Mutating a minibinder against a HypC/HybG/HupF family chaperone

The target was a HypC/HybG/HupF family hydrogenase formation chaperone from the TACK group.

Target sequence: MCLGVPAKIVSIDKNTMIGIGDFGGVRRRIDLRLVPNVRVGEYVIVHAGAAIGKIDRREAEKTLSIWMEIMGLMGEESVRKTS

Starting binder sequence: GEEKYRRILERAEKIVEKYRREGSEGGKIFAESLLRAVETIYRIYEETDGNIEDVFDYIIYPPQ

This is the structural model for those sequences.
């Protein structure tokens, strides 16, 4: 599967180039070695646990909104709700 | 189930089509990729007995 999901960089460990990315409320570790110039507060596209590029904020926010809507569909259908 | 997947797919298609039609510079390419991901996400959802956090981790950290 070749999906890139955007994340906002929350922190960076400069010694390891591992960062914490926020995927619309879910925070996970991201390998930042392919985007060494990234800064906290910027957005990256993440594939297979690694940032593969930077993305501008407005585009990232739109993309994250779509992503969160789709993931929310799974949660709505899996929680004990009738719909 | 088949009905559940169909409902999820229909709702996802409407969301993606909105961004396709209104698309920003990169939005159209992302929308197509995301629509393909819905099928994969649903399959993994079935494999993990509906554990949404496990689905998320599988998507972000897929096995080799």

All structures and effects described here came from computation, and none was measured in an experiment.

The first variant changed the binder's serine 33 to glycine and leucine 34 to phenylalanine, and it was predicted to bind more weakly than its parent, the starting design. Leu34, in helix 2, had nestled among the target's Leu3, Ile66, Trp67 and Ile70, while Ser33 only grazed Leu3. The variant could not be placed reliably on the target. The ring may have been too bulky, or glycine may have loosened the helix.

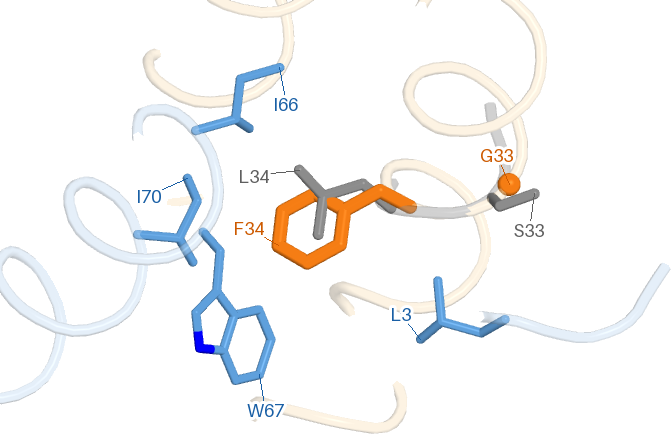
Leucine 34 to phenylalanine and serine 33 to glycine, with old side chains gray, new ones orange, and target Leu3, Ile66, Trp67 and Ile70 blue. Only one of the repeated predictions is pictured each time, with dashes for its possible hydrogen bonds; the text follows the consensus of the predictions, so the two can differ.

The variant with isoleucine 41 to leucine and phenylalanine 56 to leucine was expected to keep roughly the parent's affinity, and it was not carried forward. Position 41, in helix 2, traded the target's Trp67 for Met71 and stayed against Met74. In helix 3, Leu56 reached the same target residues as the ring had, Phe23, Val26 and Trp67, suggesting that this patch did not require an aromatic partner.

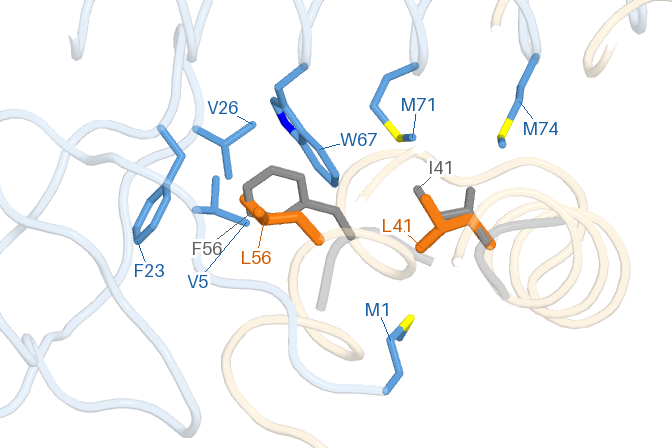
Phenylalanine 56 to leucine and isoleucine 41 to leucine, with target Phe23, Val26, Trp67, Met71 and Met74.

For binding to the target, leucine 34 to phenylalanine with tyrosine 61 to aspartate was modelled as detrimental. Tyr61, in the binder's tail, had rested on the target's Arg28 and Gly49 and hydrogen-bonded to the backbone of Arg29. Again no trustworthy complex emerged. Suspicion fell on Phe34, common to both losses, although it was never tested alone.

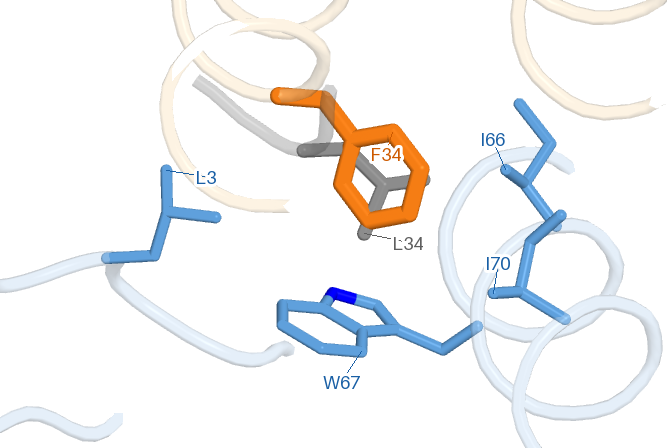
Leucine 34 to phenylalanine, with target Leu3, Ile66, Trp67 and Ile70.

Lysine 4 to glutamine with leucine 34 to methionine was flagged as possibly making no difference to predicted affinity, so the parent stayed. Gln4, in helix 1, remained against the target's Glu77, adding a hydrogen bond to its backbone and a contact with Lys81. Met34 kept all of leucine's target partners except Ile66. A flexible hydrophobic chain apparently fitted this site.

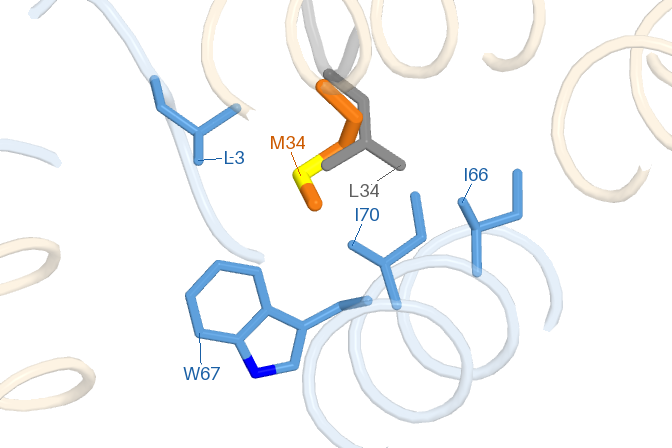
Leucine 34 to methionine, with target Leu3, Ile66, Trp67 and Ile70.

Alanine 12 to serine with valine 55 to alanine was predicted to reduce affinity compared with the parent. Ala12, in helix 1, had brushed the target's Ile70 and Leu73, and Val55, in helix 3, had leaned on its Met71. There was no dependable model of the new contacts, but both mutations made the binder less hydrophobic opposite greasy side chains.

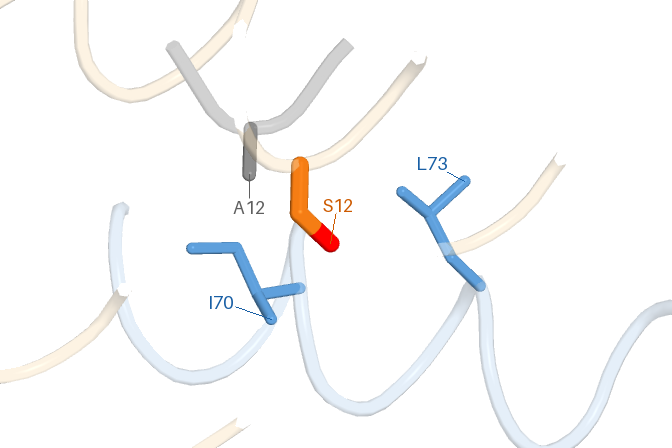
Alanine 12 to serine, with target Ile70 and Leu73.

As a result of lysine 18 to arginine, glycine 27 to valine and phenylalanine 56 to leucine, computed affinity increased greatly. In helix 1, Lys18 had lacked a steady partner, whereas Arg18 formed a salt bridge with the target's Glu69. In helix 2, Gly27 had offered a backbone hydrogen bond to the target's Glu59, whereas Val27 laid a side chain across Glu59, Lys62 and Thr63. Leu56 retained the ring's partners and had already appeared in a neutral variant, so the other two mutations seemed the likelier contributors. All three entered the new parent.

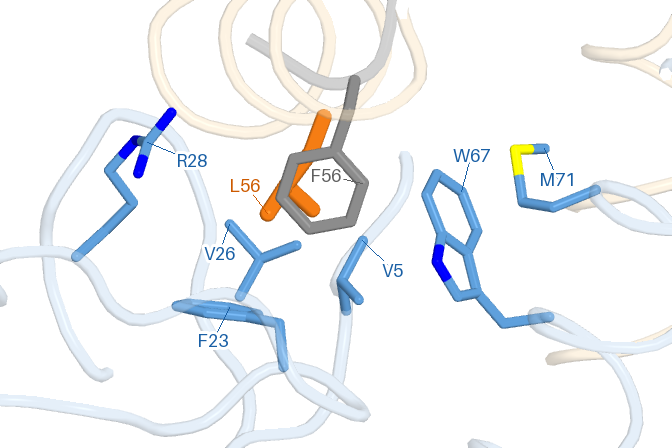
Phenylalanine 56 to leucine, with target Phe23, Val26 and Trp67.

The variant with tyrosine 19 to arginine, phenylalanine 30 to leucine and glutamate 53 to aspartate was expected to bind far more weakly than this parent. Phe30, in helix 2, had spanned the target's Leu3, Pro6, Thr63 and Ile66, but leucine reached only Thr63. The shorter Asp53 gave up packing against the target's Val26 and a salt bridge with Arg28. Arg19 paired with the target's Glu69, evidently without making up the difference.

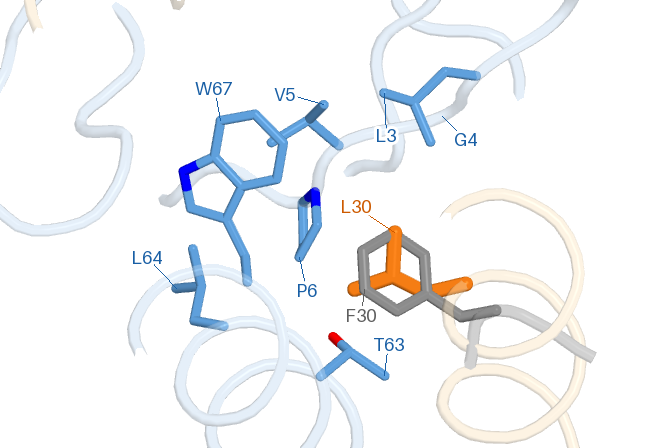
Phenylalanine 30 to leucine, with target Leu3, Pro6, Thr63 and Trp67.

For predicted binding, tyrosine 45 to leucine with tyrosine 61 to arginine was detrimental. Both tyrosines had hydrogen-bonded to the target's backbone, Tyr45 from helix 2 to Gly75 and Tyr61 from the tail to Arg29. Leu45 still touched the target's Met74 but had no hydroxyl to offer, and Arg61 hardly met the surface. The missing hydrogen bonds plausibly explained the decline.

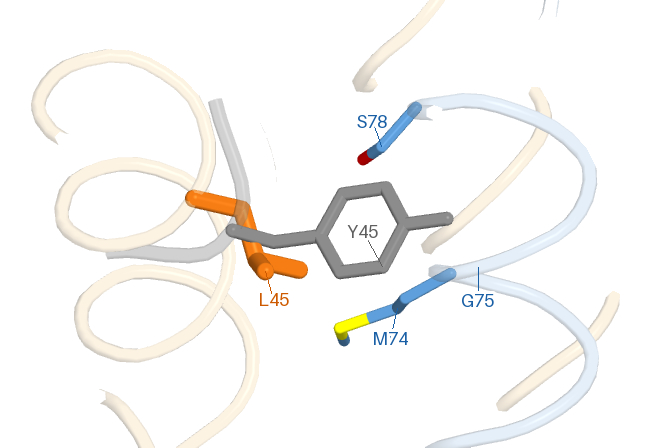
Tyrosine 45 to leucine, with target Met74, Gly75 and Ser78.

The calculations flagged isoleucine 8 to phenylalanine with phenylalanine 30 to isoleucine as a possible large loss of affinity. In helix 1, Phe8 kept the target's Leu73 and Met74 and exchanged Glu77 for Ile70. Ile30 touched the target's Ile45 and Thr63 but let go of Leu3, Pro6 and Ile66. Like leucine, it seemed unable to cover the surface that the broad ring had covered.

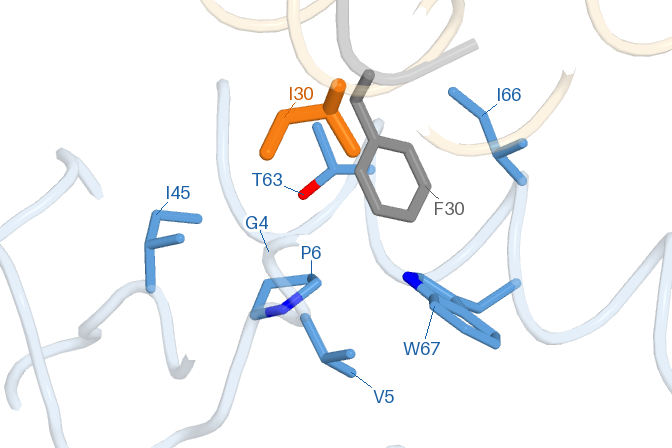
Phenylalanine 30 to isoleucine, with target Pro6, Ile45, Thr63 and Ile66.

Alanine 12 to histidine, valine 27 to tyrosine and aspartate 57 to glutamine were together predicted to reduce affinity sharply relative to the parent. No convincing bound arrangement was found. Large rings may have crowded the target helix where Ala12 and Val27 had fitted, and glutamine lacked the charge that Asp57, in helix 3, had paired with the target's Arg28.

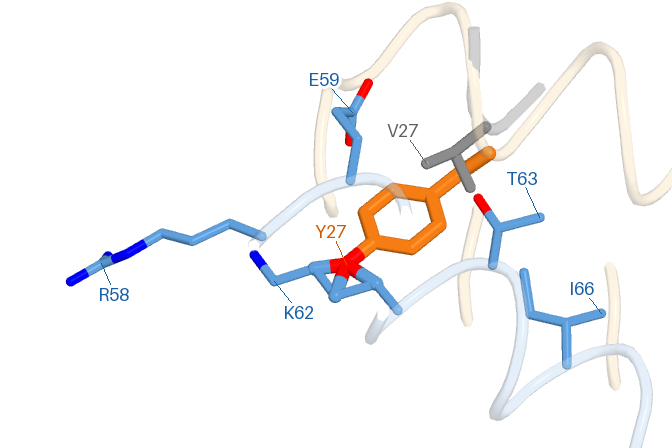
Valine 27 to tyrosine, with target Glu59, Lys62, Thr63 and Ile66.

With glutamate 53 to tyrosine and leucine 56 to glutamate, modelled affinity decreased. Tyr53 left the target's Val26 and Arg28 for Lys81, giving up a salt bridge. Glu56 lost the target's Phe23 and lay among Val26, Trp67 and Met71, probably a poor setting for a carboxylate that would otherwise be surrounded by water.

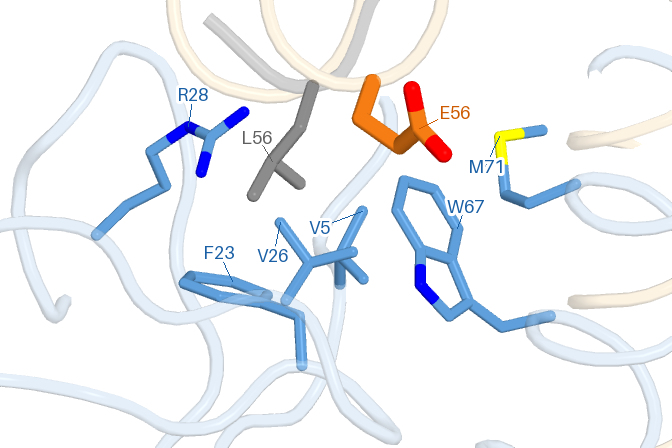
Leucine 56 to glutamate, with target Phe23, Val26, Trp67 and Met71.

The variant with glycine 26 to isoleucine and isoleucine 59 to alanine was predicted to gain affinity, and it became the parent. Near the start of helix 2, Gly26 had scarcely reached the target's Glu59, whereas Ile26 pressed against both Glu59 and Ile55. In helix 3, Ala59 kept the target's Trp67 but released Met1 and Leu3, while the binder's Ile41 picked up Met1. The added packing may have outweighed the trimming, though the two mutations were not separated.

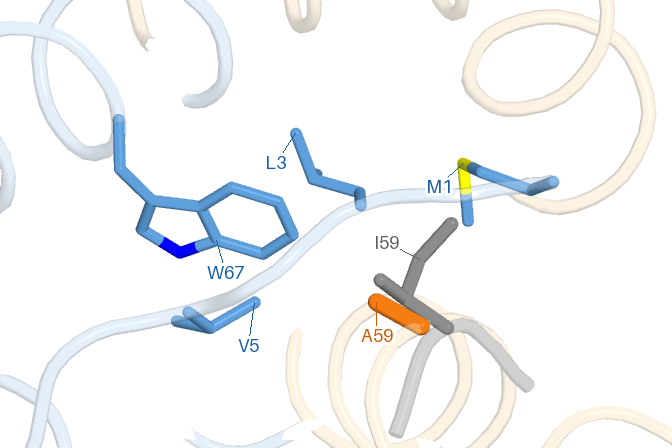
Isoleucine 59 to alanine, with target Met1, Leu3, Val5 and Trp67.

The variant with alanine 31 to arginine, isoleucine 41 to threonine and aspartate 57 to glutamate was expected to show much weaker binding than the parent. Ile41 had joined three target methionines, Met1, Met71 and Met74, and the smaller, more polar threonine held only Met74. Ala31, in helix 2, had skimmed the target's Ile66, and arginine found no stable partner. Glu57 preserved the salt bridge to the target's Arg28, making it the least likely cause.

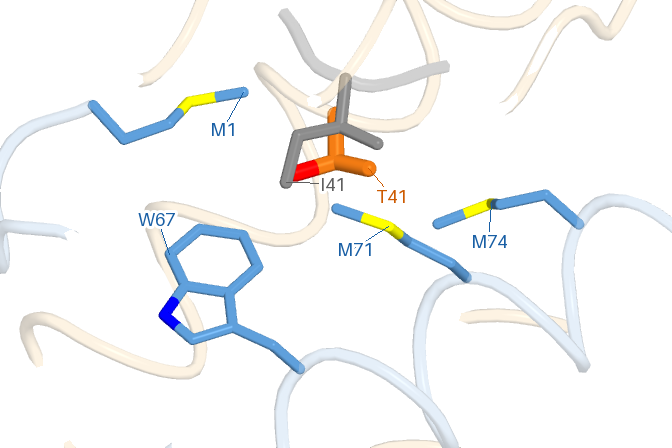
Isoleucine 41 to threonine, with target Met1, Trp67, Met71 and Met74.

For binding, alanine 12 to asparagine with proline 62 to glycine was computed to be strongly detrimental. Asn12 put a polar amide against the target's Ile70, and the binder's nearby Ile8 lost its hold on target Leu73 and Met74. In the tail, Gly62 gave up proline's faint contacts with the target's Met1 and Ala48, and it may also have added unhelpful flexibility.

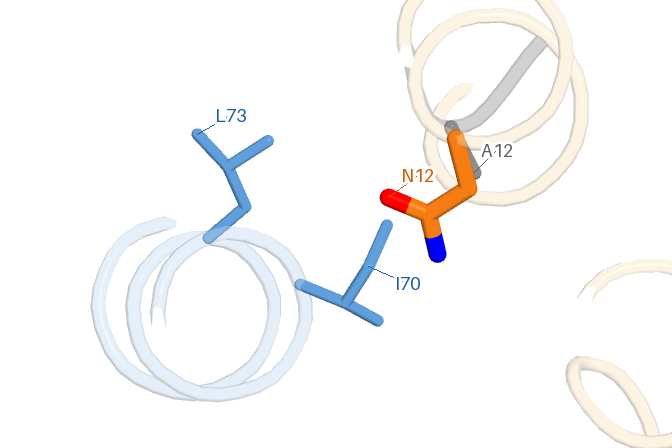
Alanine 12 to asparagine, with target Ile70 and Leu73.

Glutamate 22 to aspartate with leucine 34 to isoleucine was flagged for a possible gain in predicted affinity, and both passed into the parent. Asp22, in the loop between helices 1 and 2, kept the salt bridge to the target's Lys62 and now also lay against that residue. Ile34 had the same target neighbours as leucine. A subtly better fit was conceivable, but the contacts did little to explain the gain.

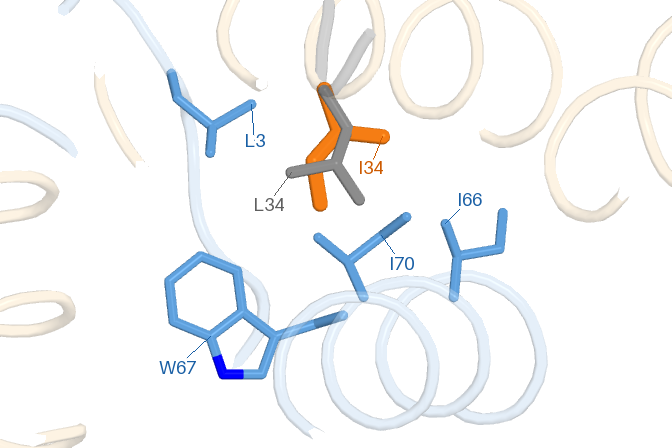
Leucine 34 to isoleucine, with target Leu3, Ile66, Trp67 and Ile70.

Compared with that parent, lysine 4 to tyrosine, glutamate 46 to aspartate and leucine 56 to serine were predicted to reduce affinity greatly. Ser56 kept only the target's Val26, presumably being too small and polar to cover Phe23 and Trp67. Asp46, in helix 2, lost glutamate's hydrogen bond to the target's Ser78, and position 4 moved from the target's Glu77 to Lys81.

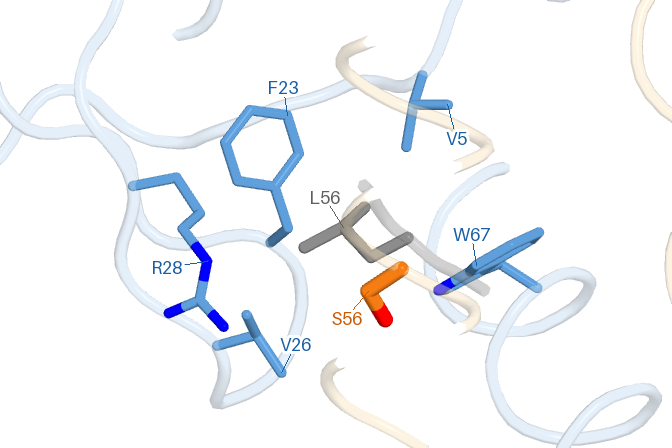
Leucine 56 to serine, with target Phe23, Val26 and Trp67.

As a result of serine 33 to asparagine, isoleucine 34 to leucine and alanine 59 to arginine, computed affinity fell steeply. Asn33 settled against the target's Met1 and Leu3, while position 34 lost Leu3. Arg59 brought a charge beside the target's Leu3 and Trp67, where alanine had touched just Trp67. Because Leu34 had served in earlier parents, polar crowding of this hydrophobic patch seemed the more likely problem.

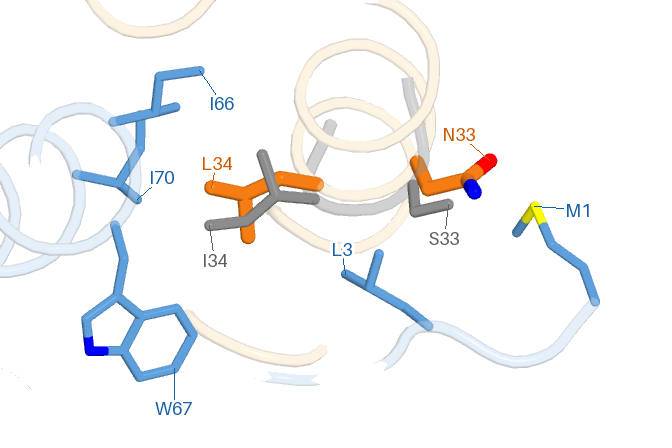
Isoleucine 34 to leucine and serine 33 to asparagine, with target Met1, Leu3, Ile66, Trp67 and Ile70.

The variant with isoleucine 8 to tyrosine, alanine 12 to valine and threonine 40 to glutamine was expected to lose a great deal of affinity. Tyr8 kept the target's Leu73 and Met74 but not Glu77, and Val12 pressed on its Ile70. Gln40, in helix 2, stayed on the target's Met1 and added a hydrogen bond to its backbone. Meanwhile, the binder's Arg7 lost its salt bridge to target Glu77, and Ile34 parted from target Ile66. The extra bulk may have nudged the helices out of position.

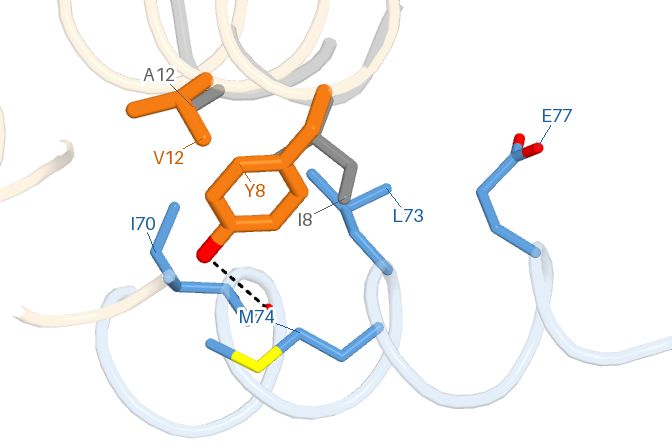
Isoleucine 8 to tyrosine and alanine 12 to valine, with target Ile70, Leu73, Met74 and Glu77.

The best design overall therefore carried Arg18, Asp22, Ile26, Val27, Ile34, Leu56 and Ala59. Its interface was modelled with confidence, and it was predicted to bind far better than the starting design.

Final binder sequence: GEEKYRRILERAEKIVERYRRDGSEIVKIFAESILRAVETIYRIYEETDGNIEDVLDYAIYPPQ

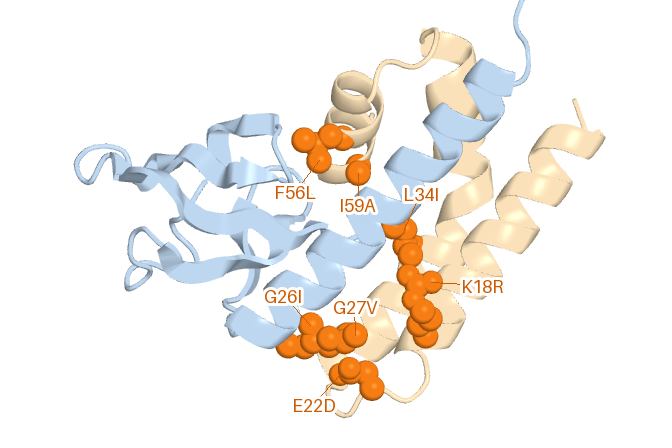
The whole final complex, with the target pale blue, the binder pale orange and the side chains that differ from the start as orange spheres.

Because mutations always came in groups, the lessons for single positions remained inferences. The predictions favored a hydrophobic centre on the binder, facing the target's Leu3, Phe23, Ile66, Trp67 and Ile70: phenylalanine at 30, isoleucine or a similar nonaromatic chain at 34, and leucine or phenylalanine at 56. Isoleucine or leucine at 41 suited the target's methionines, isoleucine at 8 suited its Leu73 and Met74, and alanine fared best at 12 and sufficed at 59.

Around that centre, the predictions favored branched hydrophobic side chains at binder positions 26 and 27, and tyrosines at 45 and 61 to hydrogen-bond with the target's backbone. They also favored complementary charges, with the binder's Arg18 facing target Glu69, its Asp22 facing target Lys62, and its Glu53 and Asp57 facing target Arg28. They went against variants that enlarged binder position 12, put rings at 8, 27 or 34, removed the ring at 30, or brought polar or charged side chains to 41, 56 or 59.